# Mutating a nanobody against an HMA domain-containing protein

The binder covers a largely nonpolar helix of an HMA domain-containing protein from Actinomycetota, along with the acidic end of that helix, part of a second helix and a neighboring strand. Every structure and every effect on binding described here is computed, not measured.

Target sequence: MTTTQIFKASGLHCSSCSMLITMAVEELDGVKAVACNHATGETVVMFDHDAVSAAQIRAAILEAGYAAELVH

Starting nanobody (VHH) sequence: DVQLVESGGGLVQPGGSLRLSCAASGDISSFNAVGWYRQAPGKQRELVATIFSDGNIYYADSVKGRFTISRDNAKNTVYLQMNSLRPEDTAVYYCNAAYQDSAFSLTRYWGQGTLVTVSS

The two are predicted to dock like this:
């Protein structure tokens, strides 16, 4: 079952920051799409919630070096 | 249309060093990111190091200070110098080049992988 959730990432300064978050989150099995706005830190993730959790997505963003909070 | 070929893997003792190479058939300077991933048996693939087109470099915390990524544009080659190797670094290492097509789309190219085994 596919759902969409929004995360707020902190500390982004440039497009390479948002690309890193996209690359890190995409590696999780079950993630279908990621869009990260480096100007706002808003990270929209479409994923299969039976395969991956919001907690795992948040952890991937943290591992990339950015603080993250679930907005919804 | 772009091919990536890794080399330099092998068996090495803990504390040893290896240098991985990734030769590209196309112009690697045109990609938004070029770098290295690794996958150990039974584990998810993880990002190891990336050079971005704006010059920023990322290293995973587990490799900082031990691994160095570099590129040679004249040879269309990306390198990963791996020092102070540990058994936990054992994995198949994959070269990756990425281009961002849209907010929701990355185009990625992958090499075949080169095996690194760190074992006494």
């Amino acid at each position: 079952m596919t759902t969409t959730q929004i995360f707020k990432a902190s500390g982004l300064h440039c497009s390479s920051c948002s690309m890193l978050i996209t690359m890190a989150v995409e590696e999780l099995d079950g993630v279908k799409a990621v869009a990260c706005n480096h100007a706002t830190g808003e990270t929209v993730v479409m994923f299969d919630h039976d395969a991956v959790s919001a907690a795992q997505i948040r952890a991937a963003i943290l591992e990339a070096g950015y603080a993250a909070e679930l907005v919804h | 249309d772009v091919q990536l070929v890794e080399s330099g893997g092998g068996l090495v003792q803990p504390g040893g060093s290896l240098r991985l190479s990734c030769a590209a058939s196309g112009d690697i300077s045109s990609f938004n990111a070029v770098g290295w991933y690794r996958q150990a048996p039974g584990k998810q693939r993880e990002l190891v190091a990336t050079i971005f087109s704006d010059g920023n470099i990322y290293y995973a915390d587990s490799v900082k200070g031990r691994f160095t990524i570099s590129r040679d544009n004249a040879k269309n080659t990306v390198y990963l110098q791996m020092n102070s190797l540990r058994p936990e670094d054992t994995a198949v290492y994959y070269c990756n080049a990425a281009y961002q097509d849209s907010a929701f789309s990355l185009t990625r190219y992958w090499g075949q992988g080169t095996l690194v085994t760190v074992s006494s």

Numbering is sequential along each chain and follows no antibody scheme. Mutations always refer to the binder, and target residues are labelled as such.

Initially, binder N32, A33, L47, F52 and L106 gather around target M19 and M23, while binder R45 and R108 form salt bridges at the acidic patch of target E26 and E27. Each mutant is built from the best design so far and compared with it.

## 1. Y58V, Q100I, A103L

Y58, in CDR2, rests against target L20 and A64. In CDR3, Q100 grazes target M19, and A103 grazes target V34 and A35. Grafting these mutations onto the starting design greatly loosens its predicted grip. The mutant cannot be placed reliably, so its contacts are unknown. Valine may be too short to replace the ring, though all three changes could contribute.

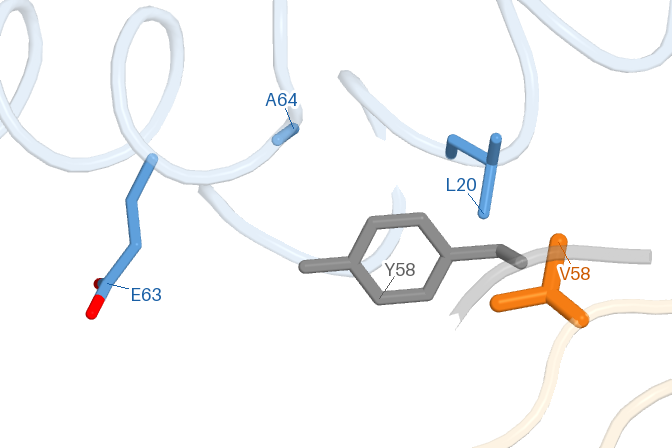
Y58V near target L20, E63 and A64, with the old side chain gray, the new one orange and target residues blue. The close-ups each come from a single predicted structure, whose polar contacts are dashed; the text follows the consensus of the predictions, so the two can differ.

## 2. D54T, F104Y

D54, in CDR2, hydrogen-bonds to target S16, and F104, in CDR3, lies on the strand at target A33, V34 and A35. Relative to the starting design, the mutant is predicted to be a much poorer binder. Its position on the target is uncertain. Threonine may miss the hydrogen bond, or the tyrosine hydroxyl may suit the nonpolar strand poorly.

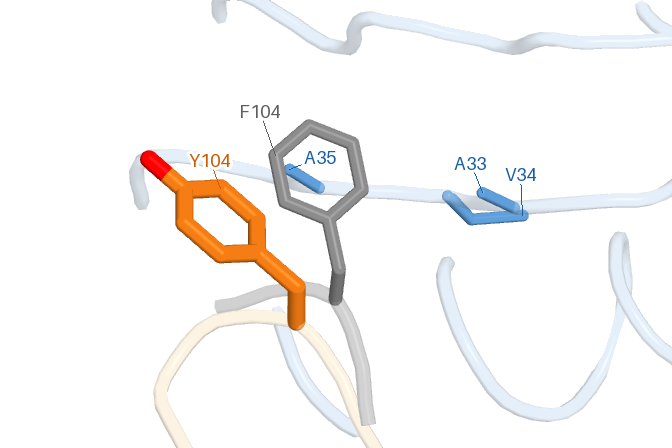
F104Y beside target A33, V34 and A35.

## 3. T50S, Y58K, F104L

T50, in CDR2, brushes target M23, while Y58 covers target L20 and A64 and F104 covers the strand. Computationally, this mutant binds less favorably than the starting design. No dependable binding mode emerges. Removing both aromatic rings plausibly costs broad nonpolar contact on either side of the central helix.

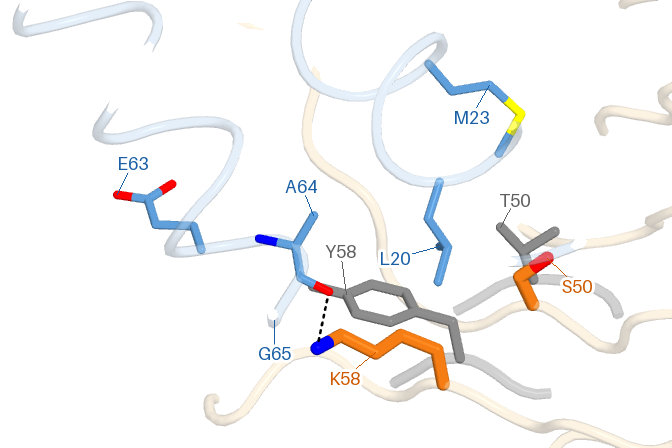
Y58K and T50S with target L20, M23, E63, A64 and G65.

## 4. Y58L, L106V

Y58 spans target L20 and A64, and L106, in CDR3, contacts target M19 and T22. The two mutations sharply weaken predicted binding, and the modelled arrangement is unreliable. Both keep nonpolar character while shrinking the side chain, which suggests that hydrophobicity alone is not enough at one or both sites.

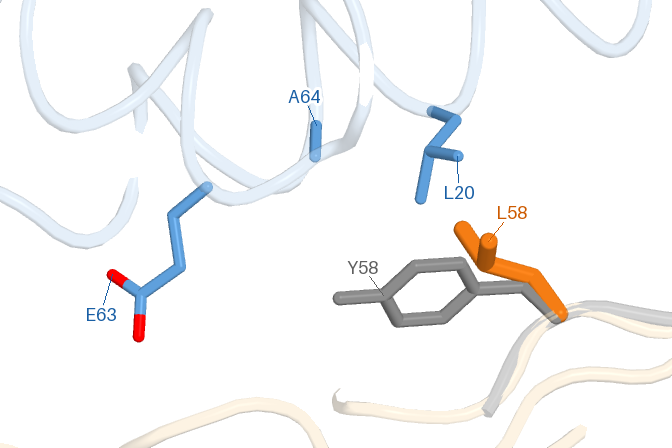
Y58L, laid onto the earlier design's pose, near target L20, E63 and A64.

## 5. F52H, Y58F

F52, in CDR2, sits on target S16, M19, L20 and M23, with Y58 nearby on target L20 and A64. Modelled with the target, the mutant appears to be a weaker binder. Its contacts cannot be assigned. A smaller, polar histidine probably fits this nonpolar center poorly, although the lost hydroxyl at 58 may also matter.

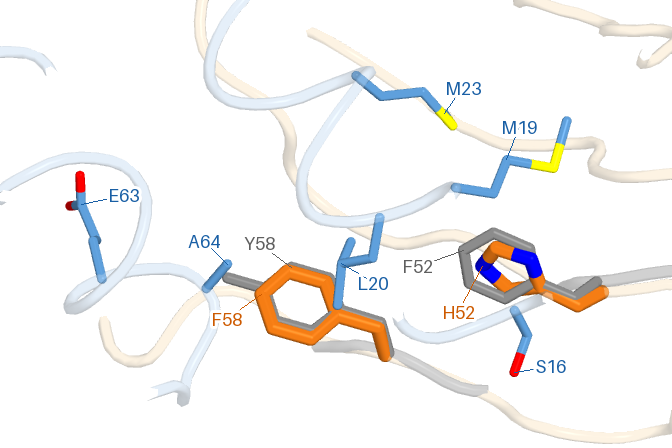
F52H and Y58F with target S16, M19, L20, M23, E63 and A64.

## 6. D54A, Y58A

D54 supplies a hydrogen bond to target S16, and Y58 a ring against target L20 and A64. Introducing both alanines greatly loosens the predicted grip, leaving no trustworthy pose. A methyl group can neither accept the bond nor cover the same surface, so either loss could be responsible.

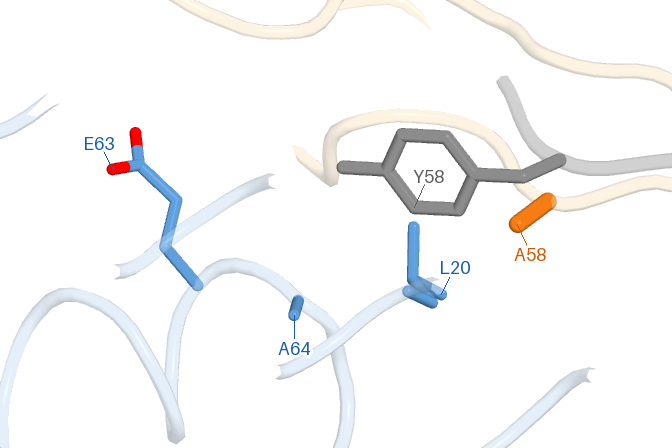
Y58A facing target L20, E63 and A64.

## 7. N56Y, A98W, A103M

N56, in CDR2, hydrogen-bonds to target S16. In CDR3, A98 lightly touches target M19, and A103 skims target V34 and A35. Relative to the starting design, the mutant is a poorer predicted binder. Its placement is unresolved. All three side chains grow, and tryptophan in place of alanine could crowd the interface, but the effects cannot be separated.

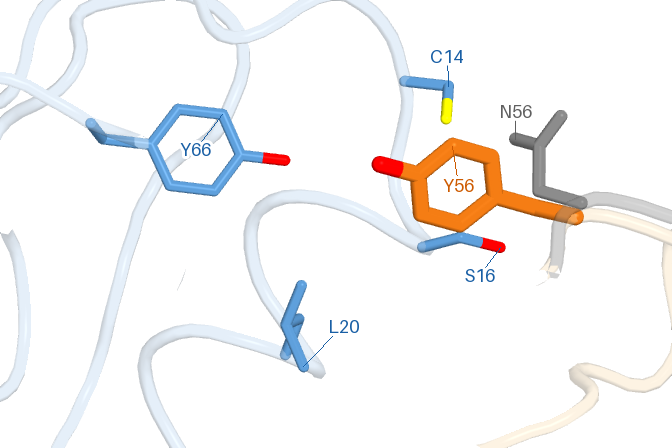
N56Y near target C14, S16, L20 and Y66.

## 8. A33R, D54P, L106N

Binder A33, in CDR1, nestles against target M19 and M23. D54 bonds to target S16, and L106 meets target M19 and T22. Computationally, the mutant binds far less favorably than the starting design, with no credible pose. Arginine may force bulk and charge against the methionines, while proline cannot keep the side-chain hydrogen bond and could distort CDR2.

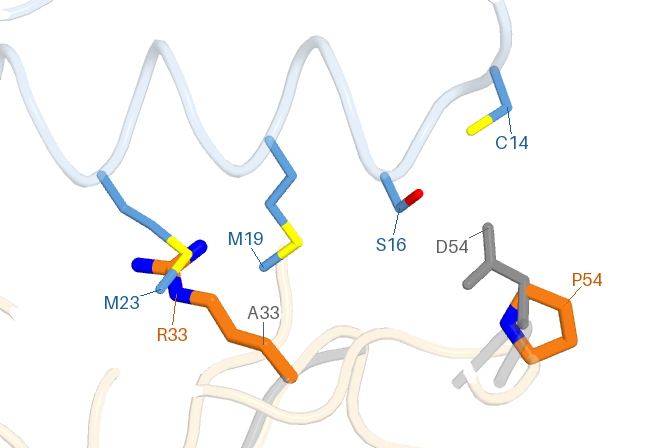
A33R and D54P, laid onto the earlier design's pose, with target C14, S16, M19 and M23.

## 9. A33F, Y58L

Binder A33 fits against target M19 and M23, and Y58 against target L20 and A64. These mutations strongly weaken predicted binding, and the complex is poorly defined. Phenylalanine suits methionine chemically but may lack room here. Y58L also appeared in mutant 4, so it could equally be the cause.

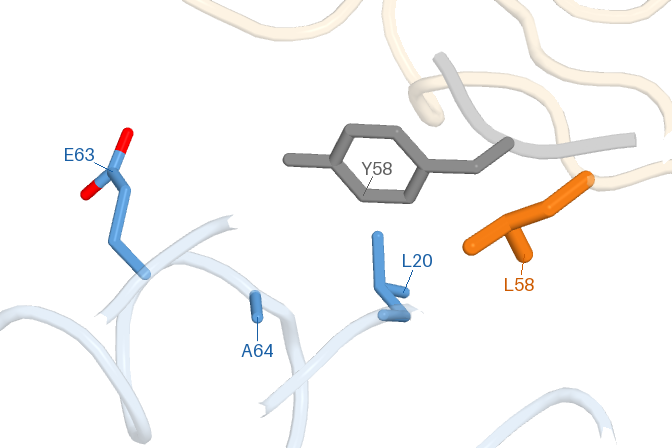
Y58L next to target L20, E63 and A64.

## 10. Y58W, F104W

Y58 contacts target L20 and A64, and F104 contacts target A33, V34 and A35. In the modelled complex, this mutant appears to be a stronger binder than the starting design. W58 keeps its neighbors and adds a hydrogen bond to the backbone of target A64. W104 retains the strand contacts and also reaches target V44. The larger rings probably cover more nonpolar surface, though neither is tested alone. Both are carried forward in the best design so far.

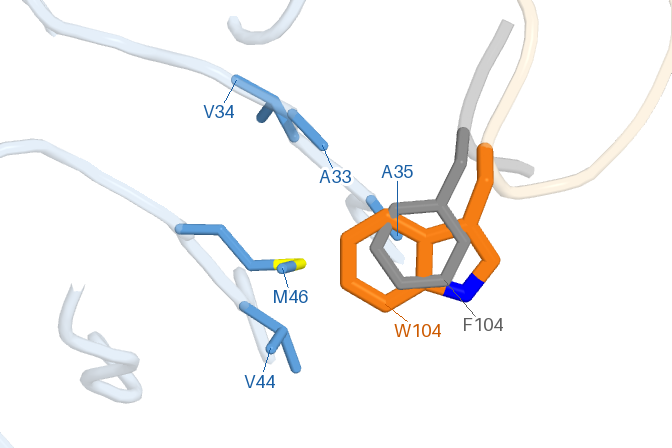
F104W with target A33, V34, A35, V44 and M46.

## 11. N56S, Q100N

N56 hydrogen-bonds to target S16, and Q100 makes glancing contact with target M19. Grafting these mutations onto the best design so far greatly loosens its predicted grip. No reliable pose is obtained. Both side chains stay polar but shorten, perhaps withdrawing from the helix without offering anything in exchange.

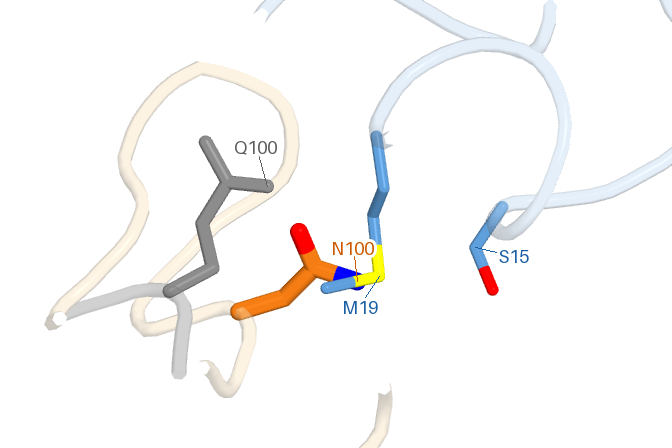
Q100N near target S15 and M19.

## 12. N56F, A103I

N56 bonds to target S16, while A103 only skims target V34 and A35. Relative to the best design so far, the mutant is predicted to be a better binder. F56 gives up the hydrogen bond and lies against target S16 and L20, and I103 settles on target A35, C36 and N37. Added nonpolar contact at one or both sites likely outweighs the lost bond. Both mutations are carried forward.

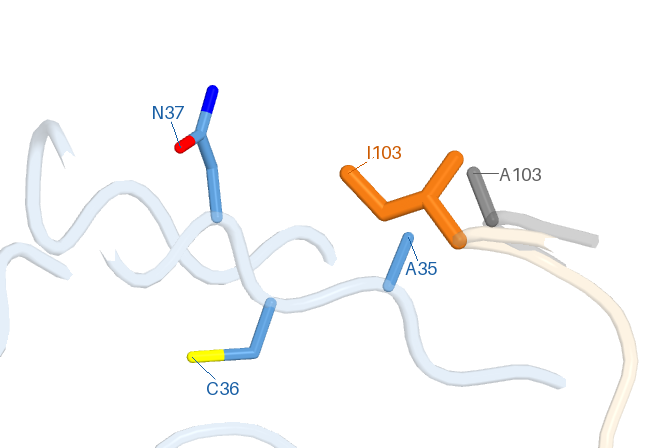
A103I alongside target A35, C36 and N37.

## 13. F56I, R108G

F56 rests on target S16 and L20. R108, in CDR3, contacts target M23, hydrogen-bonds to its backbone and forms salt bridges with target E26 and E27. Computationally, the mutant binds far less favorably than the best design so far, and its pose is uncertain. Glycine can make none of arginine's side-chain interactions, a likely cause, although branched isoleucine may also fit poorly.

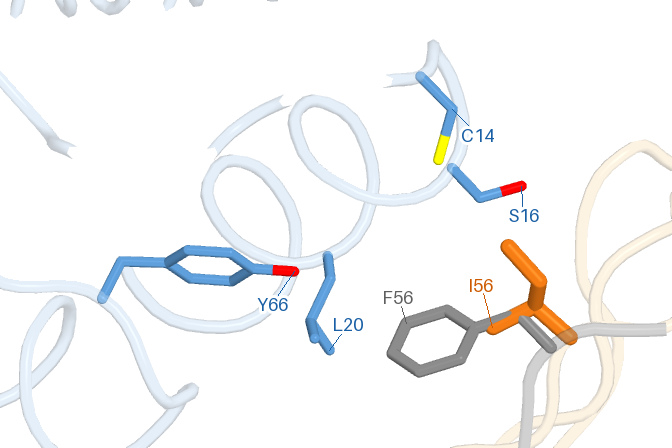
F56I with target C14, S16, L20 and Y66.

## 14. D54E, W58H

D54 hydrogen-bonds to target S16. W58 covers target L20, E63 and A64 and bonds to the backbone of the last. The mutations weaken predicted binding. E54 keeps its hydrogen bond, and H58 still meets target L20 and A64, but it loses target E63 and the backbone bond. Binder F56 also loses contact with target S16. The smaller ring may explain the decline, or the longer glutamate may shift CDR2.

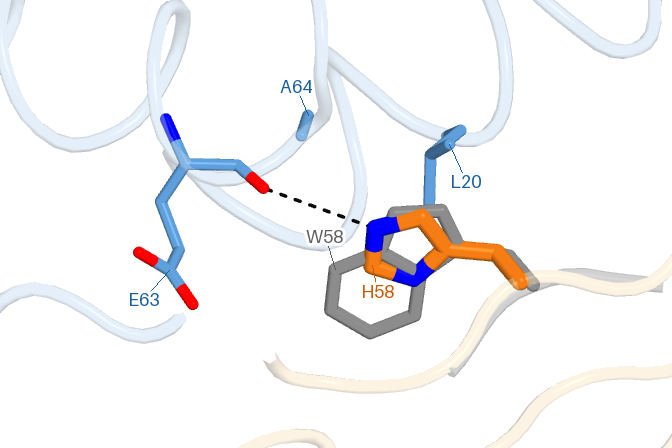
W58H beside target L20, E63 and A64.

## 15. A33V, T50L, L106E

Binder A33 adjoins target M19 and M23, T50 grazes target M23, and L106 touches target M19. Modelled with the target, the mutant appears much weaker than the best design so far. It has no dependable placement. Valine and leucine may crowd the methionines, and glutamate could be repelled by nearby target E26.

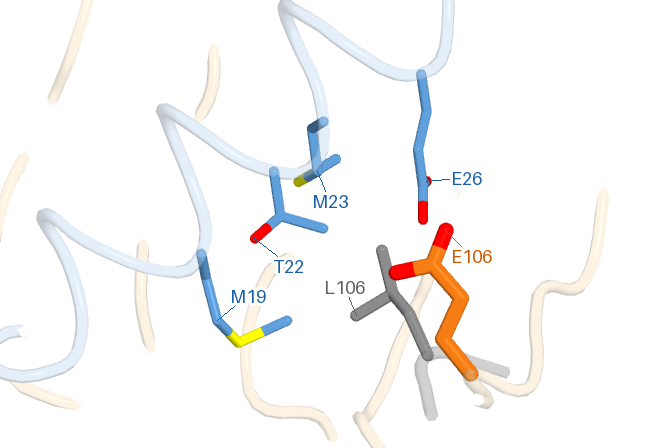
L106E near target M19, T22, M23 and E26.

## 16. W104F, R108A

W104 covers target A33, V34, A35 and V44, while R108 engages target M23, E26 and E27. Adding these mutations to the best design so far greatly loosens its predicted grip, and the contacts are indeterminate. Since the starting design docks with phenylalanine at 104, losing arginine is the likelier main cause, consistent with mutant 13.

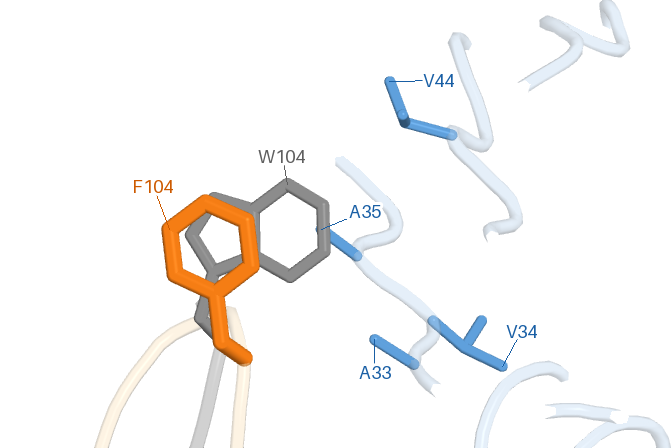
W104F against target A33, V34, A35 and V44.

## 17. F56M, Y99N, L106S

F56 lies on target S16 and L20. In CDR3, Y99 brushes target M19 and L106 rests against it. Relative to the best design so far, the mutant is a better predicted binder. M56 keeps the same neighbors, N99 remains peripheral, and S106 makes no consistent target contact. Binder R108 loses its salt bridge to target E27. These contacts do not explain the gain, though they suggest that leucine at 106 is dispensable. All three mutations are carried forward.

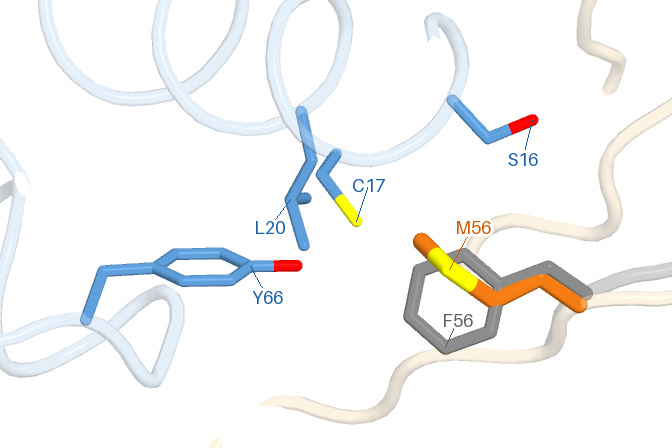
F56M with target S16, C17, L20 and Y66.

## 18. F52M, N99Q, I103M

F52 spans target S16, M19, L20 and M23, N99 grazes target M19, and I103 contacts target A35. Computationally, the mutant binds far less favorably than the best design so far. M52 retains only target S16. Q99 stays peripheral, M103 touches target A35 and N37, and binder framework Q44 gains contact with target D29. Losing the ring's coverage of the central helix is the most likely reason.

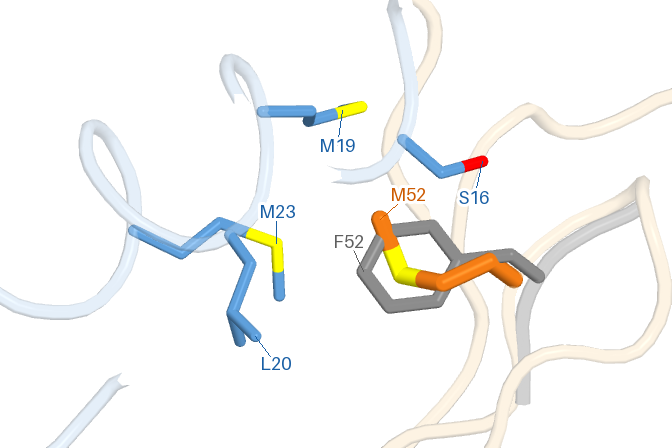
F52M near target S16, M19, L20 and M23.

## The final design

Mutant 17 is the best overall. It carries N56M, Y58W, Y99N, A103I, F104W and L106S, has a confidently modelled interface, and is predicted to bind far better than the starting design.

Final sequence: DVQLVESGGGLVQPGGSLRLSCAASGDISSFNAVGWYRQAPGKQRELVATIFSDGMIWYADSVKGRFTISRDNAKNTVYLQMNSLRPEDTAVYYCNAANQDSIWSSTRYWGQGTLVTVSS

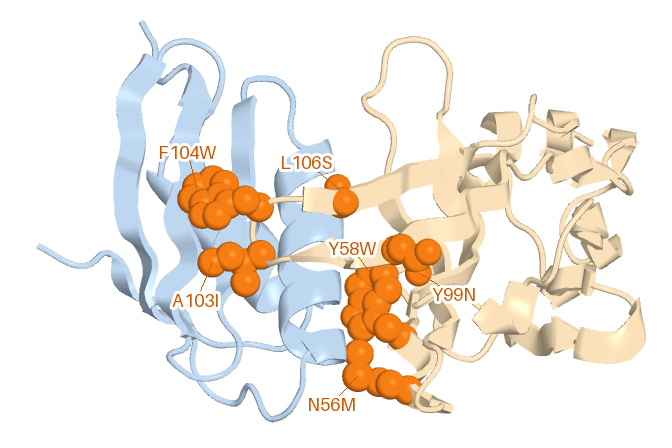
The final complex, with the target pale blue, the binder pale orange and side chains that differ from the start as orange spheres.

## What the target wants from a binder

The predictions favor close nonpolar coverage of target M19, L20 and M23, with phenylalanine at binder position 52 and a small alanine at 33. On the flanks they favor tryptophans: one at 58, against target L20 and A64 and bonded to the backbone there, and one at 104, over target A35 and V44. Methionine or phenylalanine at 56 and isoleucine at 103 extend this coverage.

Polar contacts complete the modelled interface. Binder D54 hydrogen-bonds to target S16, and binder R45 and R108 pair with target E27 and E26, respectively. Positions 99 and 106 accept small, neutral polar residues, at least in the final combination.

The predictions disfavor removing R108, replacing F52 or D54, shrinking the ring at 58, and adding bulk at binder position 33. Because every mutant combines several changes, these preferences are inferences, and none isolates a single residue's effect.